# Editing a nanobody against a VapC family toxin

The target is a VapC family toxin of a type II toxin-antitoxin system from Actinomycetes.

Target sequence: MTALVIEASVLVSLWLDLGDSPTISRRLEGTTLHAADHLFVEAVNVLRRRRNTGHLDRAAAETAFAGVTAAPIRRWPFALVSERMRELGPDVSTCDPAYVARAERLRAPLLTRDVKLSRVPGMRCDIEIC

Starting nanobody, numbered sequentially along the chain: QVQLVESGGGLVQPGGRLRLSCAASGFTGIFNEAQWYRQSPGTERELVAAINLLSGRTDYGDSVKGRFTISRDNAKTTVYLEMNSLKPEDTATYYCSASYFSVRYWGRGTQVTVSS

A model of the two together, with the target as the first chain:
Amino acid sequence: MTALVIEASVLVSLWLDLGDSPTISRRLEGTTLHAADHLFVEAVNVLRRRRNTGHLDRAAAETAFAGVTAAPIRRWPFALVSERMRELGPDVSTCDPAYVARAERLRAPLLTRDVKLSRVPGMRCDIEIC
Amino acid sequence: QVQLVESGGGLVQPGGRLRLSCAASGFTGIFNEAQWYRQSPGTERELVAAINLLSGRTDYGDSVKGRFTISRDNAKTTVYLEMNSLKPEDTATYYCSASYFSVRYWGRGTQVTVSS
Repeated sequence: MTALVIEASVLVSLWLDLGDSPTISRRLEGTTLHAADHLFVEAVNVLRRRRNTGHLDRAAAETAFAGVTAAPIRRWPFALVSERMRELGPDVSTCDPAYVARAERLRAPLLTRDVKLSRVPGMRCDIEIC
Repeated sequence: QVQLVESGGGLVQPGGRLRLSCAASGFTGIFNEAQWYRQSPGTERELVAAINLLSGRTDYGDSVKGRFTISRDNAKTTVYLEMNSLKPEDTATYYCSASYFSVRYWGRGTQVTVSS
């Protein structure tokens, strides 16, 4: 199985070389990367906040904006998973259900930084914490 | 059609030095990480050195720490391995690799031979 679903925080951690970057890189190797439709909007917002709070200088932010939006990640329309997203709401309150629904549809793991998601019962995909 | 091309290998005496280069072509972005691996016949390919091309963070295999240095040019399209105090056990084919998210690219390798 070569498909892997990732959320925005994973993408940003890899690009900015944050603490877990080498582990993330090894896990991604040889996979096809998939995400919810709004991945890049979320990633850009994370980068914006880091710049605005002084954790990322302006020049590095511009390079990161370009780099993450160019990432080779297949994004999937909301409409393809909308029914499952609605089913997941109560059980997936701390994570964007679009990523979970996409991972379930693909029968692929979801790589996330949200530790609470690993405790949710009834998931139809593997949850991997990084 | 991304290509990584290694150069700088050769025959050198123990205690000598070499500088390997790895030039990338056919790629317009910035790789996340670049690496040097090596492999002797009958062994598994082992990591020698790595550099994160955005942050500059480096990492080294235990057997080469203090003797080898990985670096990059300003454009981040060429990666170097300075090899000092070379030993016969450093004899191997040295491979450049680069990681771009989930994709890894490999060069064809360059031979380094350390012999009296």

All structures and binding outcomes here are computed, and none is measured.

## Ile30Phe

How does Ile30Phe, in the binder's CDR1, affect binding?

Result: Unfavourably; predicted binding suffers. Isoleucine only grazes the target's Trp15 and Thr63, whereas phenylalanine rests against both, and the binder's Arg57 gains a hydrogen bond to target Ser21. These added contacts do not explain the decline. The starting design remains the incumbent.

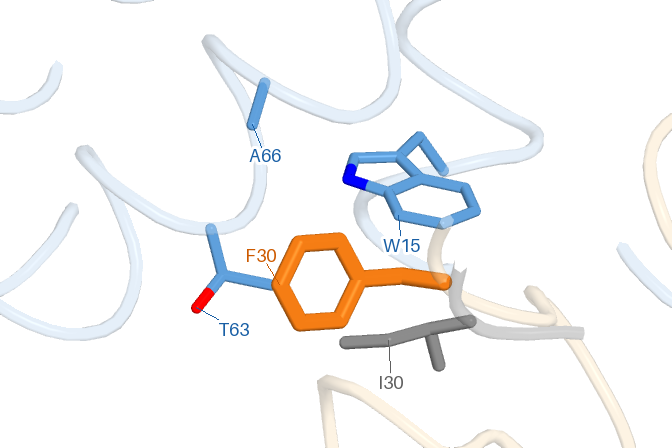
Ile30Phe beside target Trp15, Thr63 and Ala66, with the old side chain gray, the new one orange and target residues blue. Here and below, any dashes link polar atoms that lie close in one sampled model; the discussion ignores those that don't recur across predictions.

## Ser55Tyr

Does Ser55Tyr, in CDR2, undermine what the incumbent does well?

Result: Yes, it undermines predicted binding. Serine sits against the target's Asp17 and hydrogen-bonds to it. Tyrosine leaves that partner for target Leu16 and Leu56, and the greasy contact apparently cannot replace a well-placed hydroxyl. Ser55 stays.

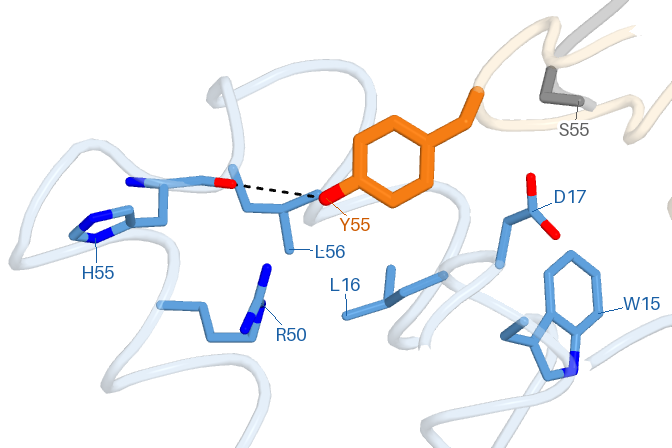
Ser55Tyr with target Trp15, Leu16, Asp17 and Leu56.

## Ser55Asn

Does Ser55Asn improve complementarity at the interface?

Result: No, predicted binding worsens greatly, and the edit is dropped. The variant cannot be placed reliably on the target, so its contacts are unknown. Asparagine can donate hydrogen bonds, but its longer amide may not fit where serine's hydroxyl meets target Asp17.

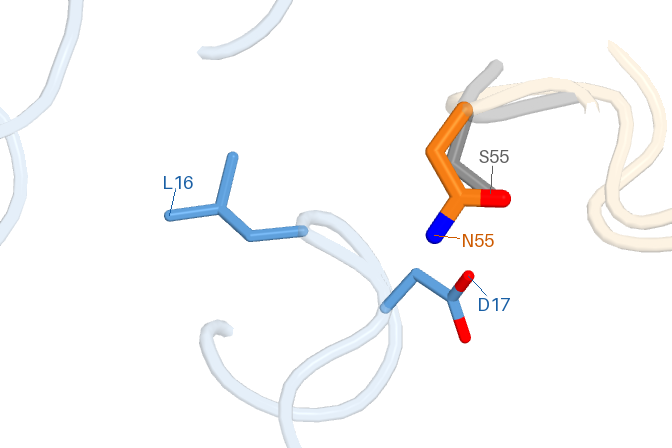
Ser55Asn, laid onto the earlier design's pose, near target Leu16 and Asp17.

## Tyr100Phe

What does Tyr100Phe, in CDR3, do to the interaction?

Result: Nothing notable; the modelled interaction holds. Tyrosine touches the target's Pro72, while phenylalanine also reaches Trp15, Ala70 and Ala71, and the binder's Phe101 picks up target Gly67. The hydroxyl seems dispensable, but broader contact brings no gain, so Tyr100 stays.

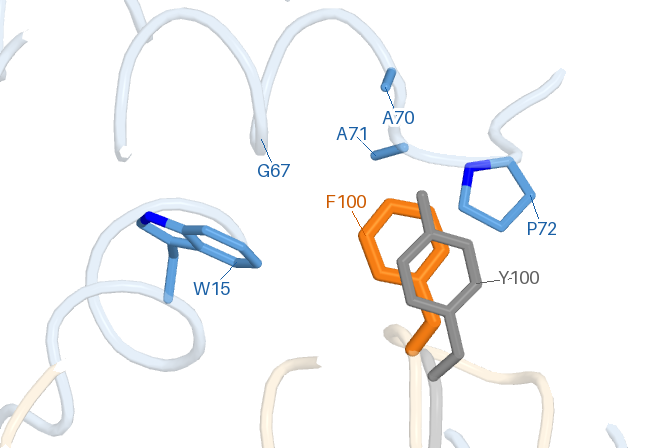
Tyr100Phe among target Trp15, Gly67, Ala70, Ala71 and Pro72.

## Asn52Tyr/Arg57Lys

What effect does the CDR2 pair Asn52Tyr/Arg57Lys have on binding?

Result: An unfavourable one; predicted binding suffers. Tyrosine keeps asparagine's contact with target Asp17 and adds Ser21 and Pro22. Lysine still touches Asp17 but lacks arginine's salt bridge, and the binder's Ser55 loses its close fit against that aspartate. A poorer hold on Asp17 is a plausible cause, though neither edit can be blamed alone. Both are discarded.

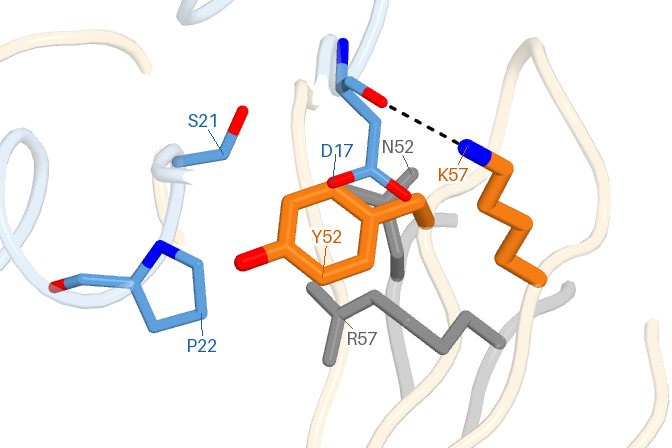
Asn52Tyr/Arg57Lys facing target Asp17, Ser21 and Pro22.

## Asn52Arg

Does Asn52Arg undermine the incumbent's strengths?

Result: No, it builds on them, and predicted binding improves. Arginine preserves the contact with target Asp17 and extends to Pro22, at the start of a helix. Extra reach and a positive charge near the aspartate probably both help, although Arg52 forms no salt bridge in the model. This variant becomes the incumbent.

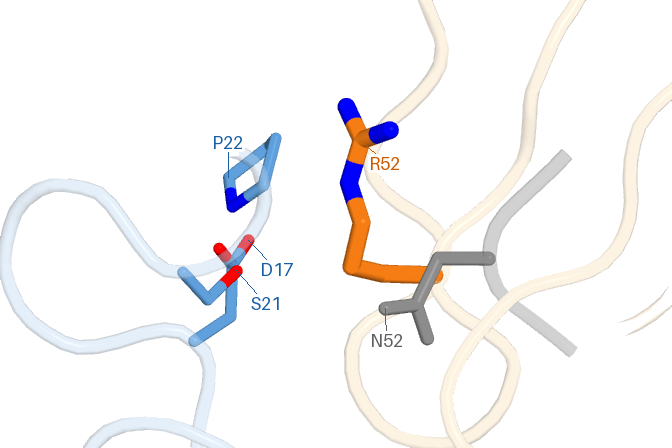
Asn52Arg near target Asp17, Ser21 and Pro22.

## Arg104Ser

Does Arg104Ser, in CDR3, give a more complementary interface?

Result: No, predicted binding falls sharply. Arginine lies against Glu29 in a target loop and forms a salt bridge with it, whereas the short, neutral serine only brushes it. The binder's Tyr100 gains a hydrogen bond to the backbone of target Gly67, but this seems small compensation for the lost charge pair. Arg104 stays.

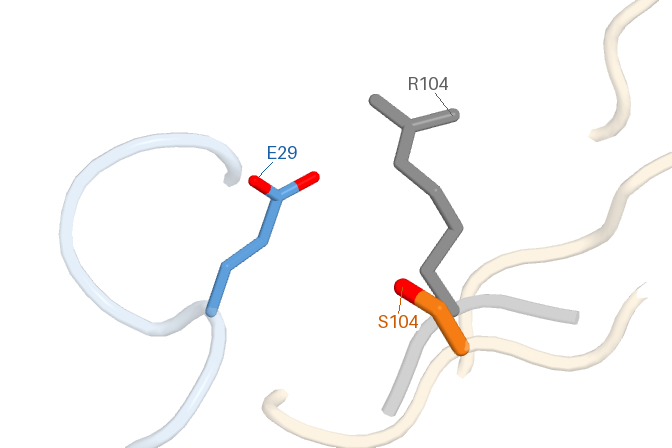
Arg104Ser opposite target Glu29.

## Asn32His

What does Asn32His, in CDR1, do to the interaction?

Result: It tightens the predicted interaction. Asparagine touches target Leu14, and histidine's ring adds Trp15 and Ser25. Target Arg26 now forms a salt bridge with the binder's Glu33 and a hydrogen bond with its Ser99, while also coming near the like-charged Arg104. Binder Tyr100 loses target Pro72, and binder Ser102 loses target Leu28. The ring's wider coverage and the new polar links likely outweigh these costs. His32 joins the incumbent.

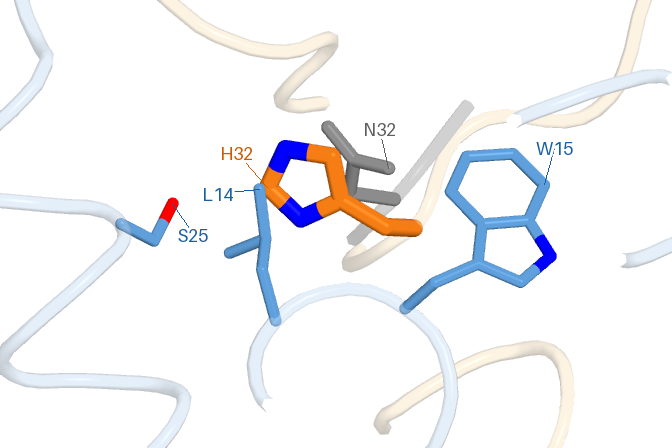
Asn32His against target Leu14, Trp15 and Ser25.

## Ser99Glu/Phe101Val

How does the CDR3 pair Ser99Glu/Phe101Val affect binding?

Result: Unfavourably; predicted binding suffers. Glutamate gives up serine's hydrogen bond to target Arg26 and sits near the target's similarly charged Glu29. The binder's Glu33 also loses its bridge to Arg26. Valine retains target Leu11, Trp15, Ala71 and Pro72 but not Leu14 or Leu33, while binder Ile30 and Tyr100 gain hydrogen bonds to target Trp15 and Gly67, respectively. Charge repulsion may contribute, but the edits are not separated here. Neither is kept.

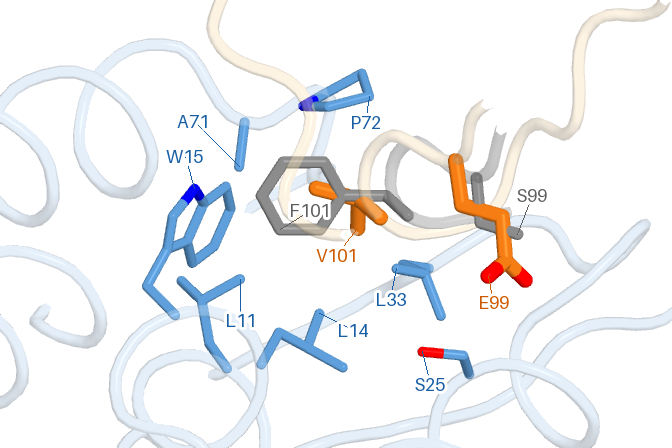
Ser99Glu/Phe101Val with target Leu11, Leu14, Trp15, Ser25, Leu33, Ala71 and Pro72.

## Gln35Asn/Phe101Arg

Does Gln35Asn/Phe101Arg undermine what the incumbent already achieves?

Result: Yes, predicted binding is severely undermined, and the pair is dropped. No dependable bound arrangement emerges. Beforehand, Gln35 in CDR1 only skims target Arg26, while Phe101 fills a hydrophobic patch of target Leu11, Leu14, Trp15, Leu33, Ala71 and Pro72. Putting a charge into that patch is the likelier problem, though it is not tested alone.

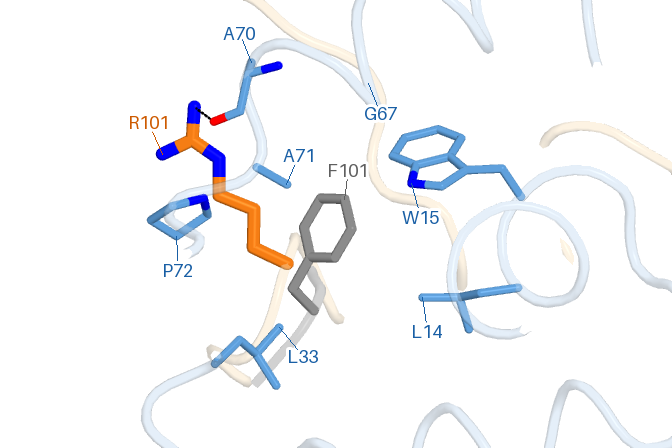
Phe101Arg with target Leu14, Trp15, Leu33, Ala71 and Pro72.

## Arg57Lys/Ser99Thr

Does Arg57Lys/Ser99Thr improve the fit to the target?

Result: No, predicted binding becomes much worse. Lysine loses the salt bridge and scarcely reaches target Asp17. Threonine loses serine's hydrogen bond to target Arg26 and merely grazes Ser25, and the bridge from binder Glu33 to Arg26 also disappears. The responsibility cannot be divided, but both variants carrying Lys57 lose the Asp17 bridge, suggesting that arginine's reach and geometry matter beyond its charge. The incumbent stands.

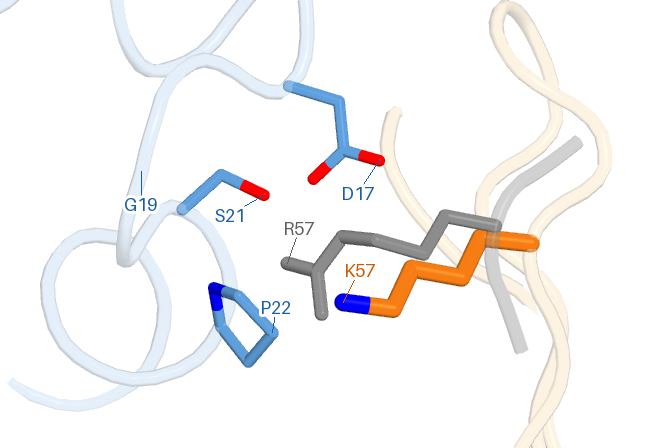
Arg57Lys beside target Asp17, Gly19, Ser21 and Pro22.

## Ser102Phe

What does Ser102Phe, in CDR3, do to the interaction?

Result: It loosens the predicted interaction considerably. Ser102 makes a backbone-to-backbone hydrogen bond with target Gly30 and another hydrogen bond to the backbone of Thr31, in a strand. Phenylalanine trades both for contact with target Met1, Leu28, Leu33 and Pro72. Hydrophobic contact alone seems a poor substitute for attachment to that backbone, and the edit is discarded.

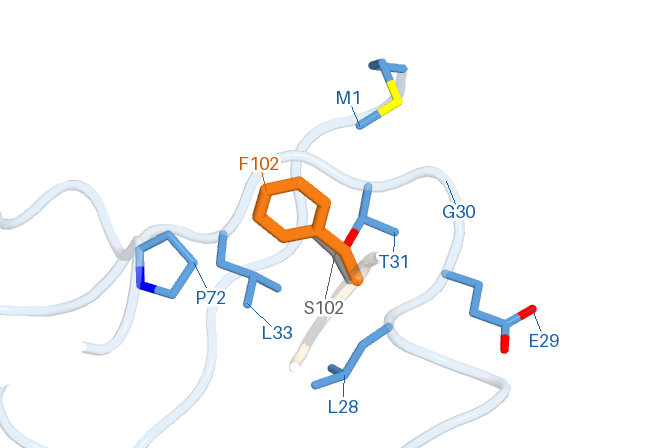
Ser102Phe with target Met1, Leu28, Gly30, Thr31, Leu33 and Pro72.

## Phe101Val/Ser102Arg

What effect does Phe101Val/Ser102Arg have on binding?

Result: A favourable one; predicted binding improves. Valine keeps only Leu11 and Pro72 of the target's hydrophobic patch. Arginine gives up the bond to target Gly30 but hydrogen-bonds to the Thr31 backbone while lying along Leu28, Leu33 and Pro72, so it offers both polar and nonpolar contact. The binder's Ile30 gains a backbone hydrogen bond to target Trp15 and contact with Gly67, and its Tyr100 bonds to the Gly67 backbone, although its His32 leaves target Ser25. The gain belongs to the pair, which enters the incumbent.

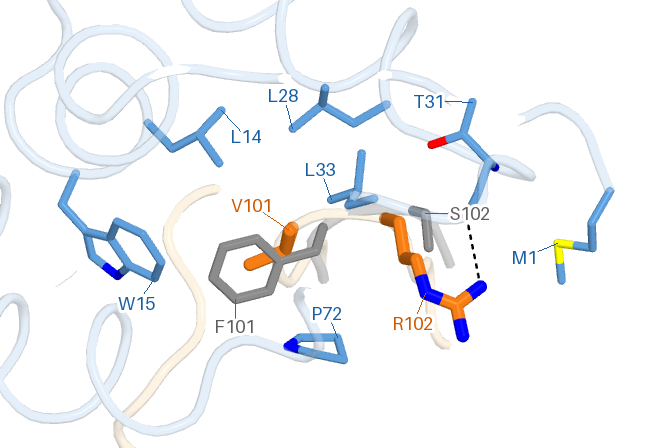
Phe101Val/Ser102Arg with target Leu14, Trp15, Leu28, Thr31, Leu33 and Pro72.

## Val101Phe

Does Val101Phe, with Arg102 left in place, undermine the incumbent?

Result: Yes, it undermines predicted binding. Phenylalanine regains target Leu14, Trp15, Leu33 and Ala71. However, the binder's Ile30 loses its hydrogen bond to target Trp15 and its contact with Gly67, and binder Leu54 also parts from Trp15. This isolates valine as the better residue alongside Arg102, perhaps because it lets other loops settle closer. Its earlier pairing with Glu99 shows that it does not guarantee a gain. Val101 stays.

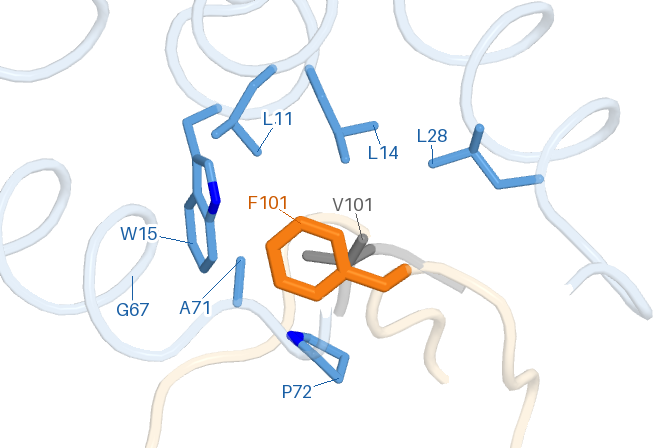
Val101Phe among target Leu11, Leu14, Trp15, Ala71 and Pro72.

## Phe27Val

Does Phe27Val, in CDR1, improve complementarity?

Result: No, predicted binding is essentially unchanged. Phenylalanine only brushes target Ala70, and valine makes no lasting contact. The position appears peripheral, with little to lose, and the incumbent keeps Phe27.

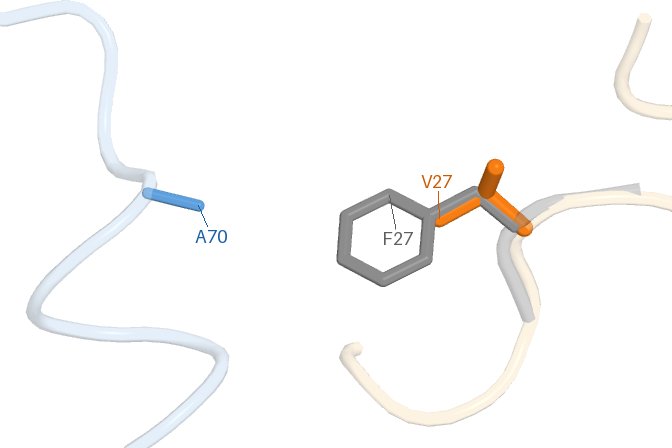
Phe27Val near target Ala70.

## Arg104Tyr

What does Arg104Tyr do to the interaction?

Result: It greatly loosens the predicted interaction. Tyrosine touches target Ser25 and Glu29 and hydrogen-bonds to the backbone of Arg26, but cannot form the Glu29 salt bridge. The binder's Glu33 and Ser99 also lose their links to Arg26. As with serine here, the missing charge pair is the likely cause, and relieving the repulsion from Arg26 does not compensate. Arg104 stays.

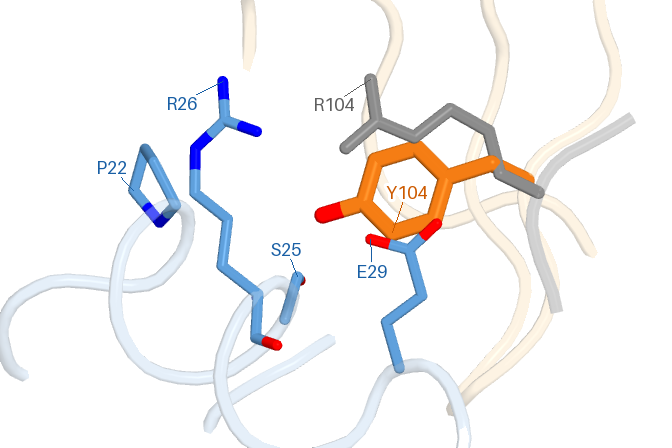
Arg104Tyr with target Pro22, Ser25, Arg26 and Glu29.

## Ser55Thr

How does Ser55Thr affect binding?

Result: The effect is neutral; predicted binding is about the same. Threonine keeps both the contact and the hydrogen bond with target Asp17. Unlike tyrosine or asparagine, it holds a hydroxyl as close to the backbone as serine does, which probably explains the tolerance. Ser55 is retained.

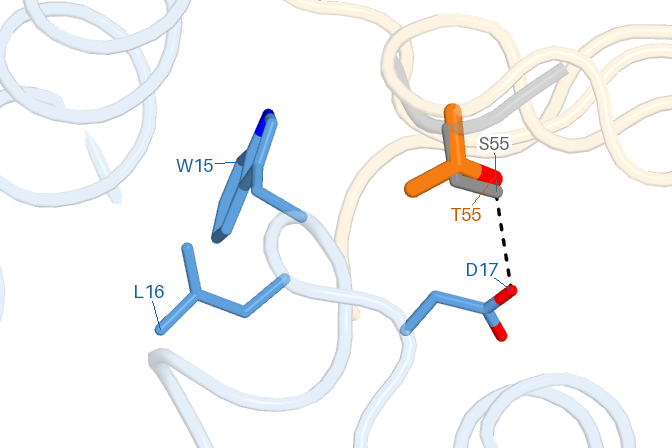
Ser55Thr beside target Trp15, Leu16 and Asp17.

## Tyr100Phe alongside Val101 and Arg102

Does Tyr100Phe undermine the incumbent in this setting?

Result: No, predicted binding keeps pace. Tyrosine now hydrogen-bonds to the backbone of target Gly67, Ala70 and Ala71. Phenylalanine forfeits those bonds, keeps contact with target Trp15, Gly67 and Pro72, and rests on both alanines. Binder Val101 gains target Leu14 and Ala71, while binder Glu33 and Ser99 release target Arg26. Added nonpolar contact may offset the polar losses. Tyr100 stays.

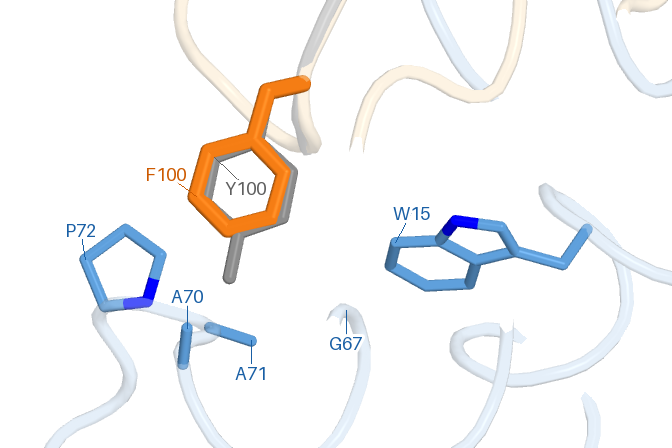
Tyr100Phe surrounded by target Trp15, Gly67, Ala70, Ala71 and Pro72.

## What does this target want from a binder?

The best design carries Asn32His/Asn52Arg/Phe101Val/Ser102Arg. Its interface is modelled with confidence, and its predicted binding is far better than that of the starting nanobody.

Final sequence: QVQLVESGGGLVQPGGRLRLSCAASGFTGIFHEAQWYRQSPGTERELVAAIRLLSGRTDYGDSVKGRFTISRDNAKTTVYLEMNSLKPEDTATYYCSASYVRVRYWGRGTQVTVSS

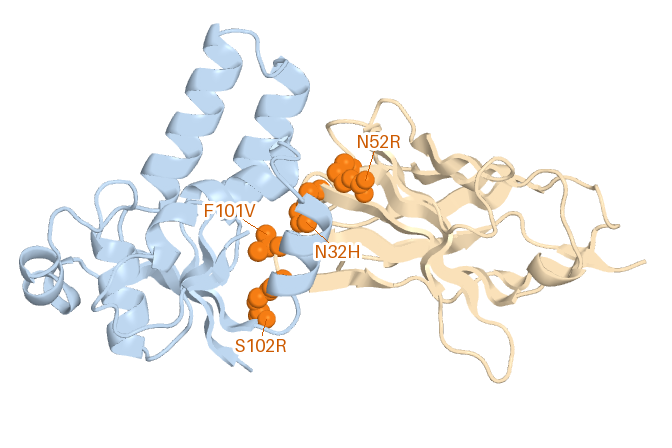
The whole final complex, with the target pale blue, the binder pale orange and side chains that differ from the start as orange spheres.

The predictions favor charged and polar partners for the target's acidic loop residues. Around target Asp17, that means binder Arg57 for a salt bridge, Arg52 alongside it, and a short hydroxyl side chain, serine or threonine, at 55. Target Glu29 calls for binder Arg104. Binder Glu33 and Ser99 engage target Arg26, although those links can be lost without a predicted penalty.

On the hydrophobic surface around target Leu11, Leu14, Trp15 and Pro72, the predictions favor fit over bulk: binder Ile30, His32, either tyrosine or phenylalanine at 100, and Val101 paired with Arg102, which combines nonpolar contact with a hydrogen bond to the target's Thr31 backbone.

They disfavor phenylalanine at binder positions 30 and 102, tyrosine or asparagine at 55, and neutral replacements at 104. Lys57, Glu99, Thr99 and Arg101 also look risky, though each appears only in paired edits. More contact is not a reliable guide, especially when it costs a salt bridge or a well-placed hydrogen bond.